Fitting a minibinder to an ArsR-type helix-turn-helix domain

Exposed hydrophobic side chains and charged ones sit close together on this site, so a binder has to cover the former without burying the latter unpaired. The target was an HTH arsR-type domain-containing protein from Frondihabitans, and the binder was a 94-residue helical miniprotein. Every structure and binding effect described here was computed, not measured.

Target sequence: MRVARQIAPQPELDDAAFINTSVTRRRIVTELHVAGPLTFAELLRATGRSPRRLRSQLRSLVGRGLVGCTAPEQRRRPQGHGELYSLAA

Starting binder: MSNEEIIEMLKGMSPEERSRELVRLMIEMRRQHPNPFVVLDRMVEILKGLPPSAASDMLIELLAKVAEEHPDPGIRTLAEMFYHAVRSIRRRAQ

Structure prediction before any mutation:
């Protein structure tokens, strides 16, 4: 029997305002709410933002601790390394 | 009302009624919750509990209108986020 879904991690109100001042940050966070963990390539496809803008906003979100980046596997092919981005706890 | 109770109620509605009710619920929840991401998460979970047809063209159109026209900027921002969430759910279900 499955227990009722726990509420996904939610930003504090001041961090919510930070997310909401950028269309790209809103799109990243929305896609992570929908899909859970995603690679950079999946976020690029899902958000439709340029690679440079996406990378910049992901760095901002990670640096603030709002998005986490997880390396799921140790033996990885170089272009398939697919670090996963997720909403931070 | 729990998400499960809301989902069961919405399953009993016609597709058009369901789309309108989803938008009404989003607006009502936004008024009650200062953090829009709590509301977004809850609306995403509700939509995922409904038949795939619930992520309808009508829902997308209604959300686009709310995002463009609603007088409250907090509701406009949430409608934009949910608009993109609905489209993302549809893409992933294909």
């Amino acid at each position: 029997m499955r227990v009722a879904r726990q509420i996904a991690p939610q930003p504090e109100l001041d961090d919510a305002a930070f997310i909401n001042t950028s269309v790209t940050r809103r799109r990243i966070v929305t896609e992570l709410h929908v899909a859970g963990p995603l690679t950079f390539a999946e976020l690029l496809r899902a958000t439709g933002r340029s690679p440079r803008r996406l990378r910049s906003q992901l760095r901002s979100l990670v640096g603030r601790g709002l998005v986490g980046c997880t390396a799921p596997e140790q033996r990885r092919r170089p272009q398939g390394h697919g670090e996963l981005y997720s909403l931070a706890a | 009302m729990s998400n499960e109770e809301i989902i069961e109620m919405l399953k009993g509605m016609s597709p058009e009624e369901r789309s309108r009710e989803l938008v009404r619920l989003m607006i009502e929840m936004r008024r009650q919750h200062p953090n829009p991401f709590v509301v977004l998460d809850r609306m995403v979970e509700i939509l995922k509990g409904l038949p795939p047809s619930a992520a309808s063209d009508m829902l997308i159109e209604l959300l686009a209108k709310v995002a463009e026209e609603h007088p409250d900027p907090g509701i406009r921002t949430l409608a934009e986020m949910f608009y993109h969430a609905v489209r993302s759910i549809r893409r992933r279900a294909q």

In the starting model, binder helix 3 set F37 against target P11, A16, I19, N20 and V29, while its L40, V44 and K48 lay along target H33 and V34. Binder helix 5 supplied salt bridges, from E80 to target R26 and from R91 and R92 to target E31. Each design modified the parent sequence, meaning the best one so far. All substitutions were in the binder.

1. With E80→K + M81→K built in, the binder was predicted to be a far looser partner. Both E80 and M81 had contacted target R26, one through a salt bridge and the other by packing. The variant had no reliable pose, plausibly because two lysines now faced a positive arginine.

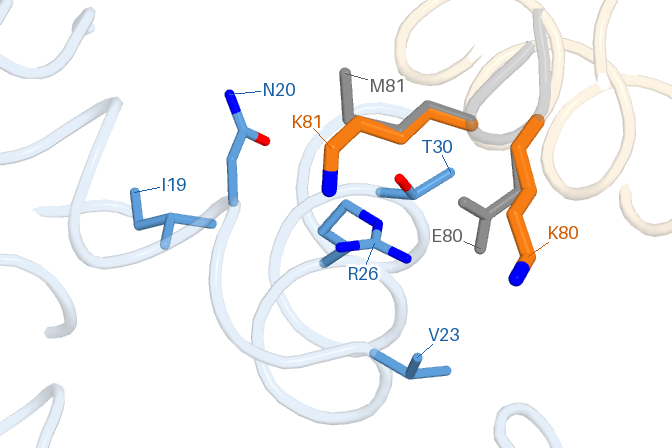
E80→K + M81→K overlaid on the parent pose near target N20, R26 and T30, with old side chains gray, new ones orange and target residues blue. Only one of the repeated predictions is pictured each time, with dashes for its possible hydrogen bonds; the discussion ignores those that don't recur across predictions.

2. The L40→F + E80→V variant was expected to associate much less readily than the parent sequence. L40 had rested against target H33, and the model could no longer place the binder with confidence. Valine could not keep the salt bridge to target R26, and the larger phenylalanine may also have fitted poorly.

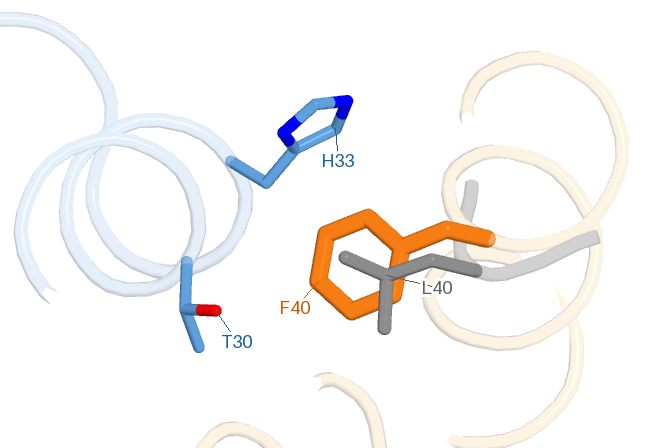
L40→F beside target T30 and H33.

3. The model said E80→M + M81→S greatly weakened the interface, leaving no dependable pose. Neither new residue was charged, so added repulsion was not needed for a large loss. Giving up the acid and the hydrophobic packing at target R26 was apparently enough.

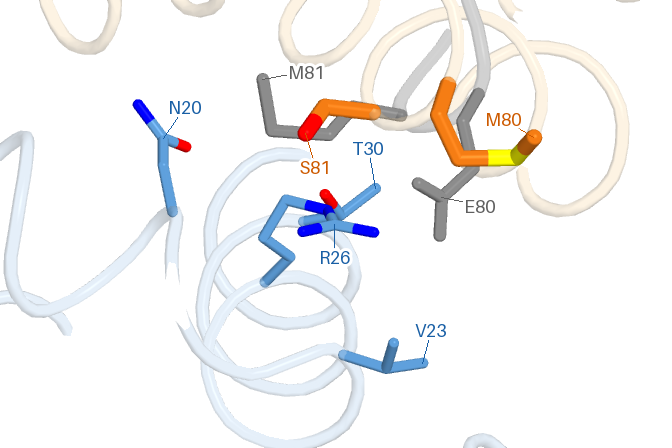
E80→M + M81→S near target N20, V23, R26 and T30.

4. P36→S + D41→R + A85→M gave a far looser predicted partner. D41 had formed a salt bridge with target R5 and a hydrogen bond with target H33, while P36 and A85 only grazed the target. Charge reversal or added bulk could explain the loss, but no trustworthy pose emerged.

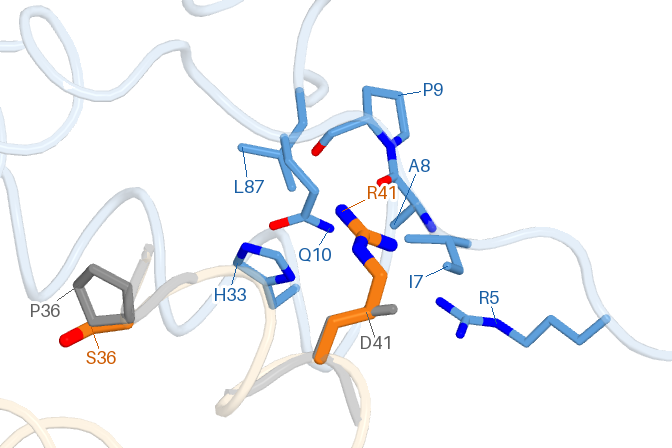
P36→S + D41→R overlaid on the parent pose near target R5, Q10 and H33.

5. For E4→L + F37→R + D41→E, computed association fell far below that of the parent sequence. E4, in helix 1, had no lasting target contact, and position 41 kept its charge. Although the pose was unresolved, suspicion fell on the arginine, which replaced an aromatic ring in a largely hydrophobic patch.

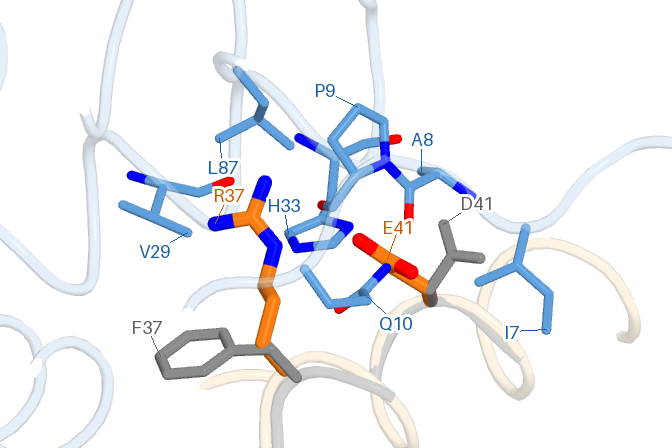
F37→R + D41→E overlaid on the parent pose near target Q10, V29 and H33.

6. In the model, D41→A + T77→N + M81→L strengthened the interface, and this became the parent sequence. T77 had only brushed target N20, whereas N77 hydrogen-bonded to it through both side chain and backbone. L81 packed against target N20 instead of R26, and A41 gave up the aspartate's polar contacts. The pose shifted, bringing binder P36 onto target E12 and moving F37 from target N20 and V29 toward D15. The new hydrogen bonds were a plausible source of the gain, though no substitution was tested alone.

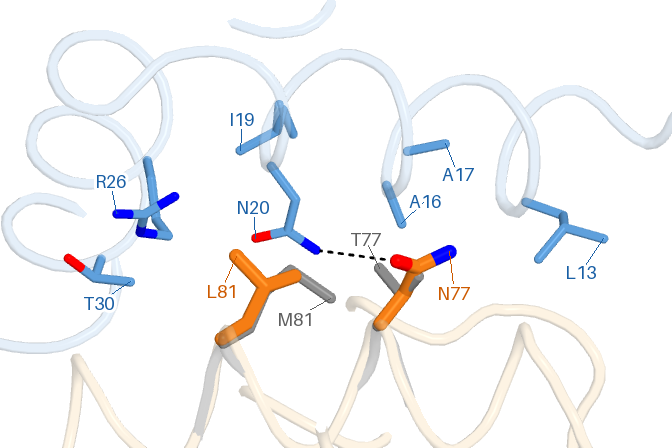
T77→N + M81→L near target I19, N20 and R26, with the old binder overlaid on the new pose.

7. Introducing V44→N + R91→E made the binder a much looser partner in the prediction, with no settled pose. V44 had packed against target V34, a poor neighbour for a polar amide. R91 had sat near the like charge of target R27 but paired with target E31, so glutamate presumably traded that attraction for repulsion.

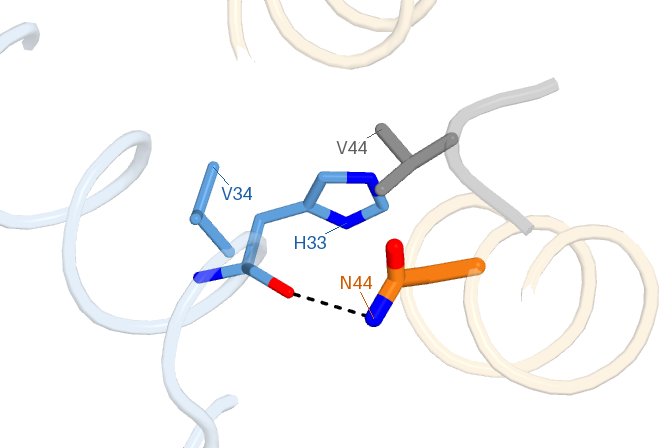
V44→N beside target H33 and V34.

8. The V44→T + N77→Q + R87→K variant was predicted to associate less readily. T44 still packed against target V34, and position 87 made no stable contact before or after. Q77 kept a hydrogen bond to target N20 but lost the backbone one. With contacts elsewhere also rearranging, the cause was unclear, though the longer amide or the more polar threonine may have fitted less well.

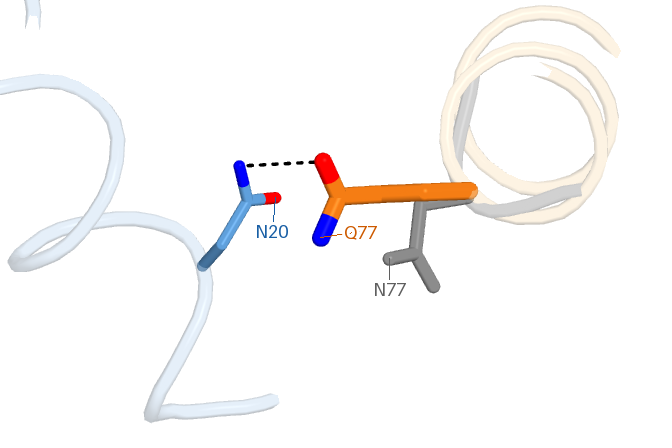
N77→Q at target N20, with the old binder overlaid on the new pose.

9. According to the model, P34→T + F37→N weakened the interface. Binder position 34 just skimmed target E12 either way. F37 had packed against target E12, D15, A16 and I19, whereas N37 made only glancing contact with target I19, H33 and L66. A small polar group probably could not replace the ring's broad surface.

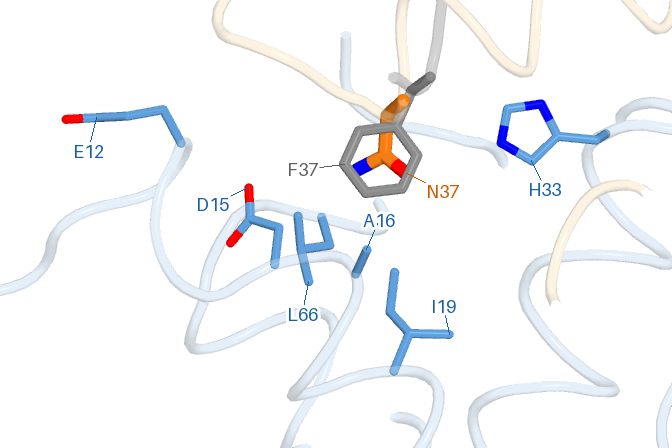
F37→N among target E12, D15, A16, I19, H33 and L66.

10. With N77→D + H84→D, the target was expected to find the binder a looser partner. D77 lost the hydrogen bonds to target N20. H84 had hydrogen-bonded to target R26 and packed against it and target T30, but D84 scarcely reached target R27 and T30. Negative charge near the arginines did not appear to compensate for the lost fit.

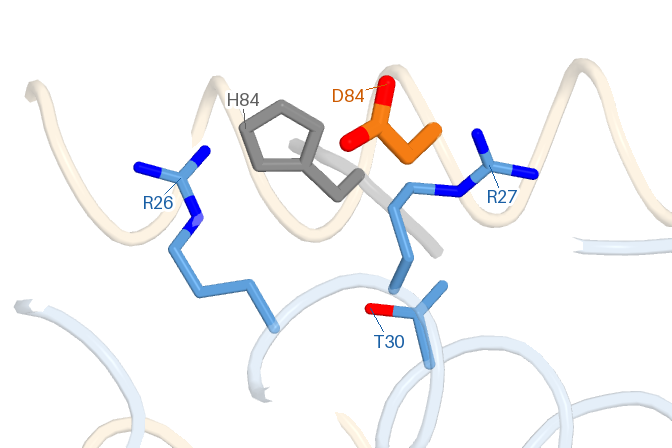
H84→D near target R26, R27 and T30.

11. Predicted association for P36→V + F37→R + E80→F was far poorer, and the binder adopted a different pose. Neither V36 nor R37 kept a steady hold on the target. F80 packed against target I19 and R26 but could form no salt bridge, and its ring seemed a poor exchange for the contacts surrendered.

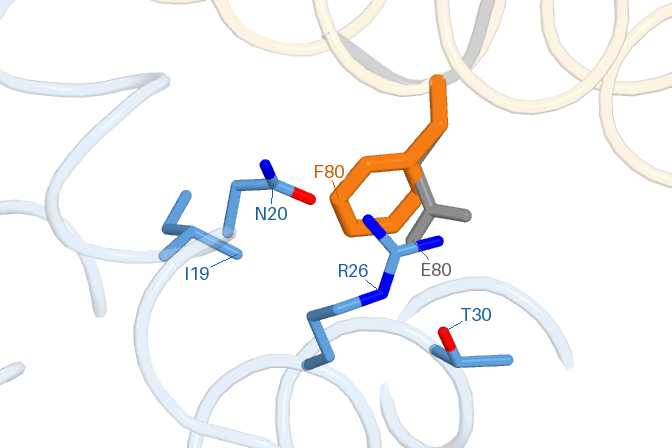
E80→F near target I19, N20 and R26, with the old binder overlaid on the new pose.

12. Modelling indicated that A41→L + V44→N + H84→Q severely weakened the interface. No credible pose remained. Asparagine again replaced the valine facing target V34, and the histidine ring at target R26 and T30 was gone. Leucine may also have crowded target H33, which alanine had only lightly touched.

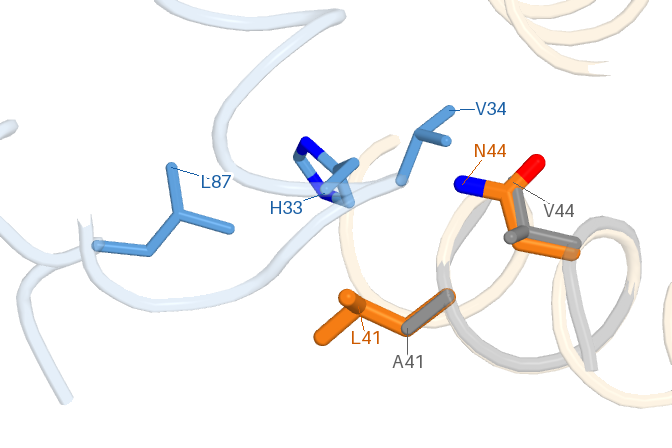
A41→L + V44→N overlaid on the parent pose near target H33 and V34.

13. A binder carrying E80→R + A85→I was computed to be a far looser partner, and its placement was uncertain. Arginine replaced the acid paired with target R26, and isoleucine added bulk close to target T30 and V34. Every replacement of E80 so far had accompanied a large loss, suggesting that its negative charge mattered.

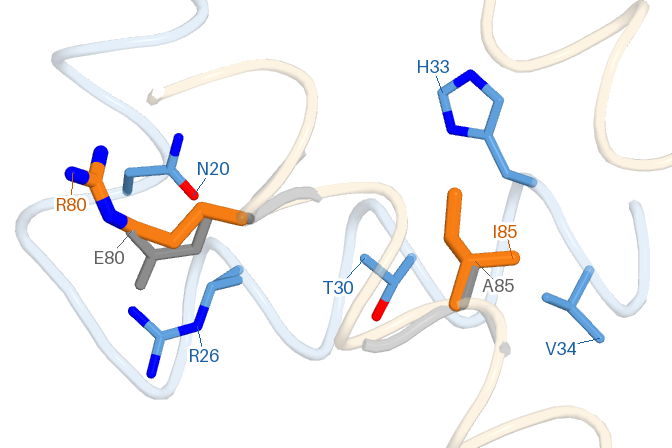
E80→R + A85→I overlaid on the parent pose near target R26, T30 and V34.

14. The P36→N + K48→A variant was expected to associate much less readily. P36 had packed against target E12, while K48 had lain against target V34 and hydrogen-bonded to its backbone. Alanine could offer neither the lysine's reach nor its amine, which may explain why no convincing pose was found, although losing the proline could have contributed.

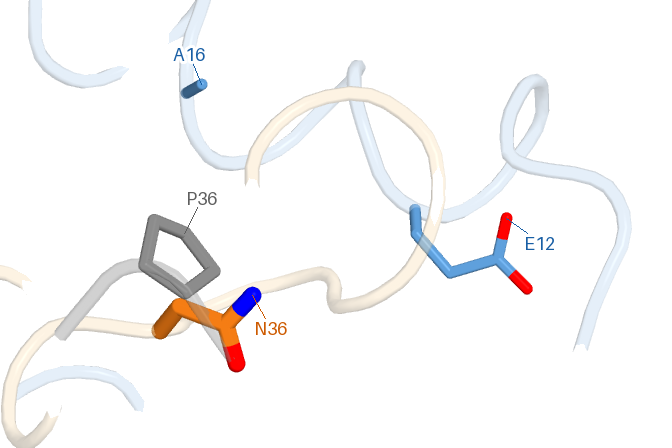
P36→N beside target E12 and A16.

15. The model said R87→K + I89→M strengthened the interface, so both were carried into the parent sequence. K87, like the arginine, had no stable target contact, and M89 packed against target V34 as isoleucine had. Flexible methionine may have fitted that surface better, but the contacts did not clearly explain the gain. Binder F37 returned to target N20 and V29, and N77 lost its backbone hydrogen bond, yet both changes had also occurred in design 8.

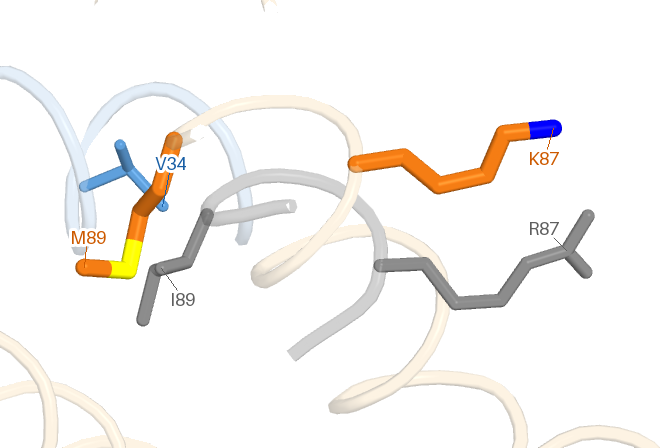
R87→K + I89→M, with target V34.

16. V44→L + K48→E + R91→Q produced a far looser predicted partner with no well-defined pose. V44 had only lightly touched target H33 and V34 in this parent sequence. The likelier costs were polar, since E48 could not donate the lysine's hydrogen bond to the target V34 backbone and Q91 could not form a salt bridge with target E31.

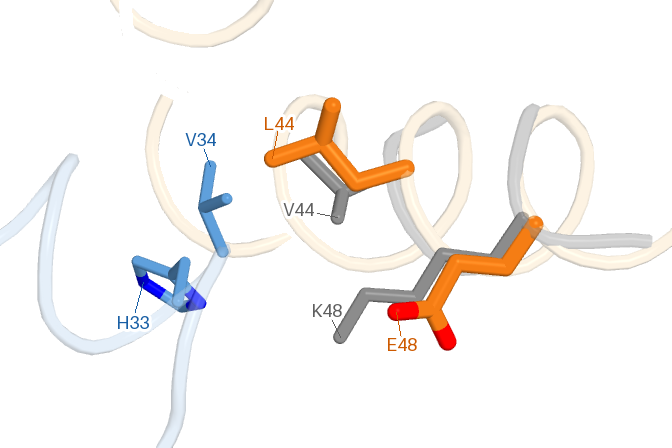
V44→L + K48→E overlaid on the parent pose near target H33 and V34.

The best overall was design 15, carrying D41→A + T77→N + M81→L + R87→K + I89→M. It was predicted to bind far better than the starting binder, with a confidently modelled interface.

Final binder: MSNEEIIEMLKGMSPEERSRELVRLMIEMRRQHPNPFVVLARMVEILKGLPPSAASDMLIELLAKVAEEHPDPGIRNLAELFYHAVKSMRRRAQ

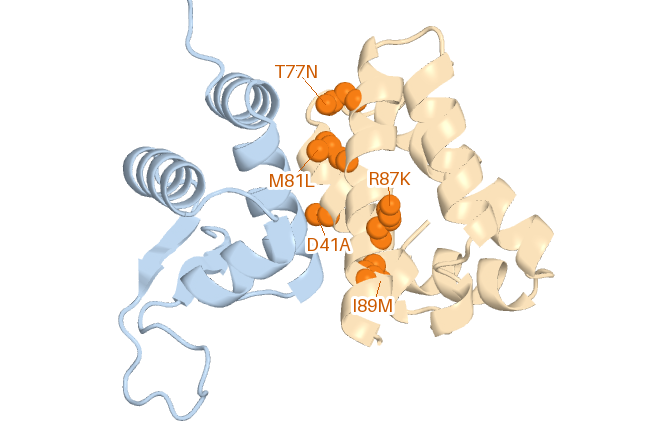
The final complex, with the target pale blue, the binder pale orange and side chains that differ from the start as orange spheres.

Because substitutions always came in groups, what this target wants has to be inferred from recurring patterns. For packing, the predictions favored an aromatic ring at binder position 37 over target A16, I19, N20 and V29, with binder L40 against target H33 and L81 against target R26. Around target V34 they favored valine at binder position 44, methionine at 89, and a lysine at 48 able to reach the backbone.

Along binder helix 5, they favored matched polar groups: N77 for target N20, E80 and H84 for target R26 and R27, and S88, R91 and R92 for target E31. The starting salt bridge from binder D41 appeared dispensable.

The predictions argued against removing the acid at binder position 80 or the positive charges at 48 and 91, and against polar or charged replacements at 37, 44 and 81. Designs that replaced binder P36 or H84, or put larger side chains at 41 or 85, also fared poorly, though other substitutions may have shared the blame.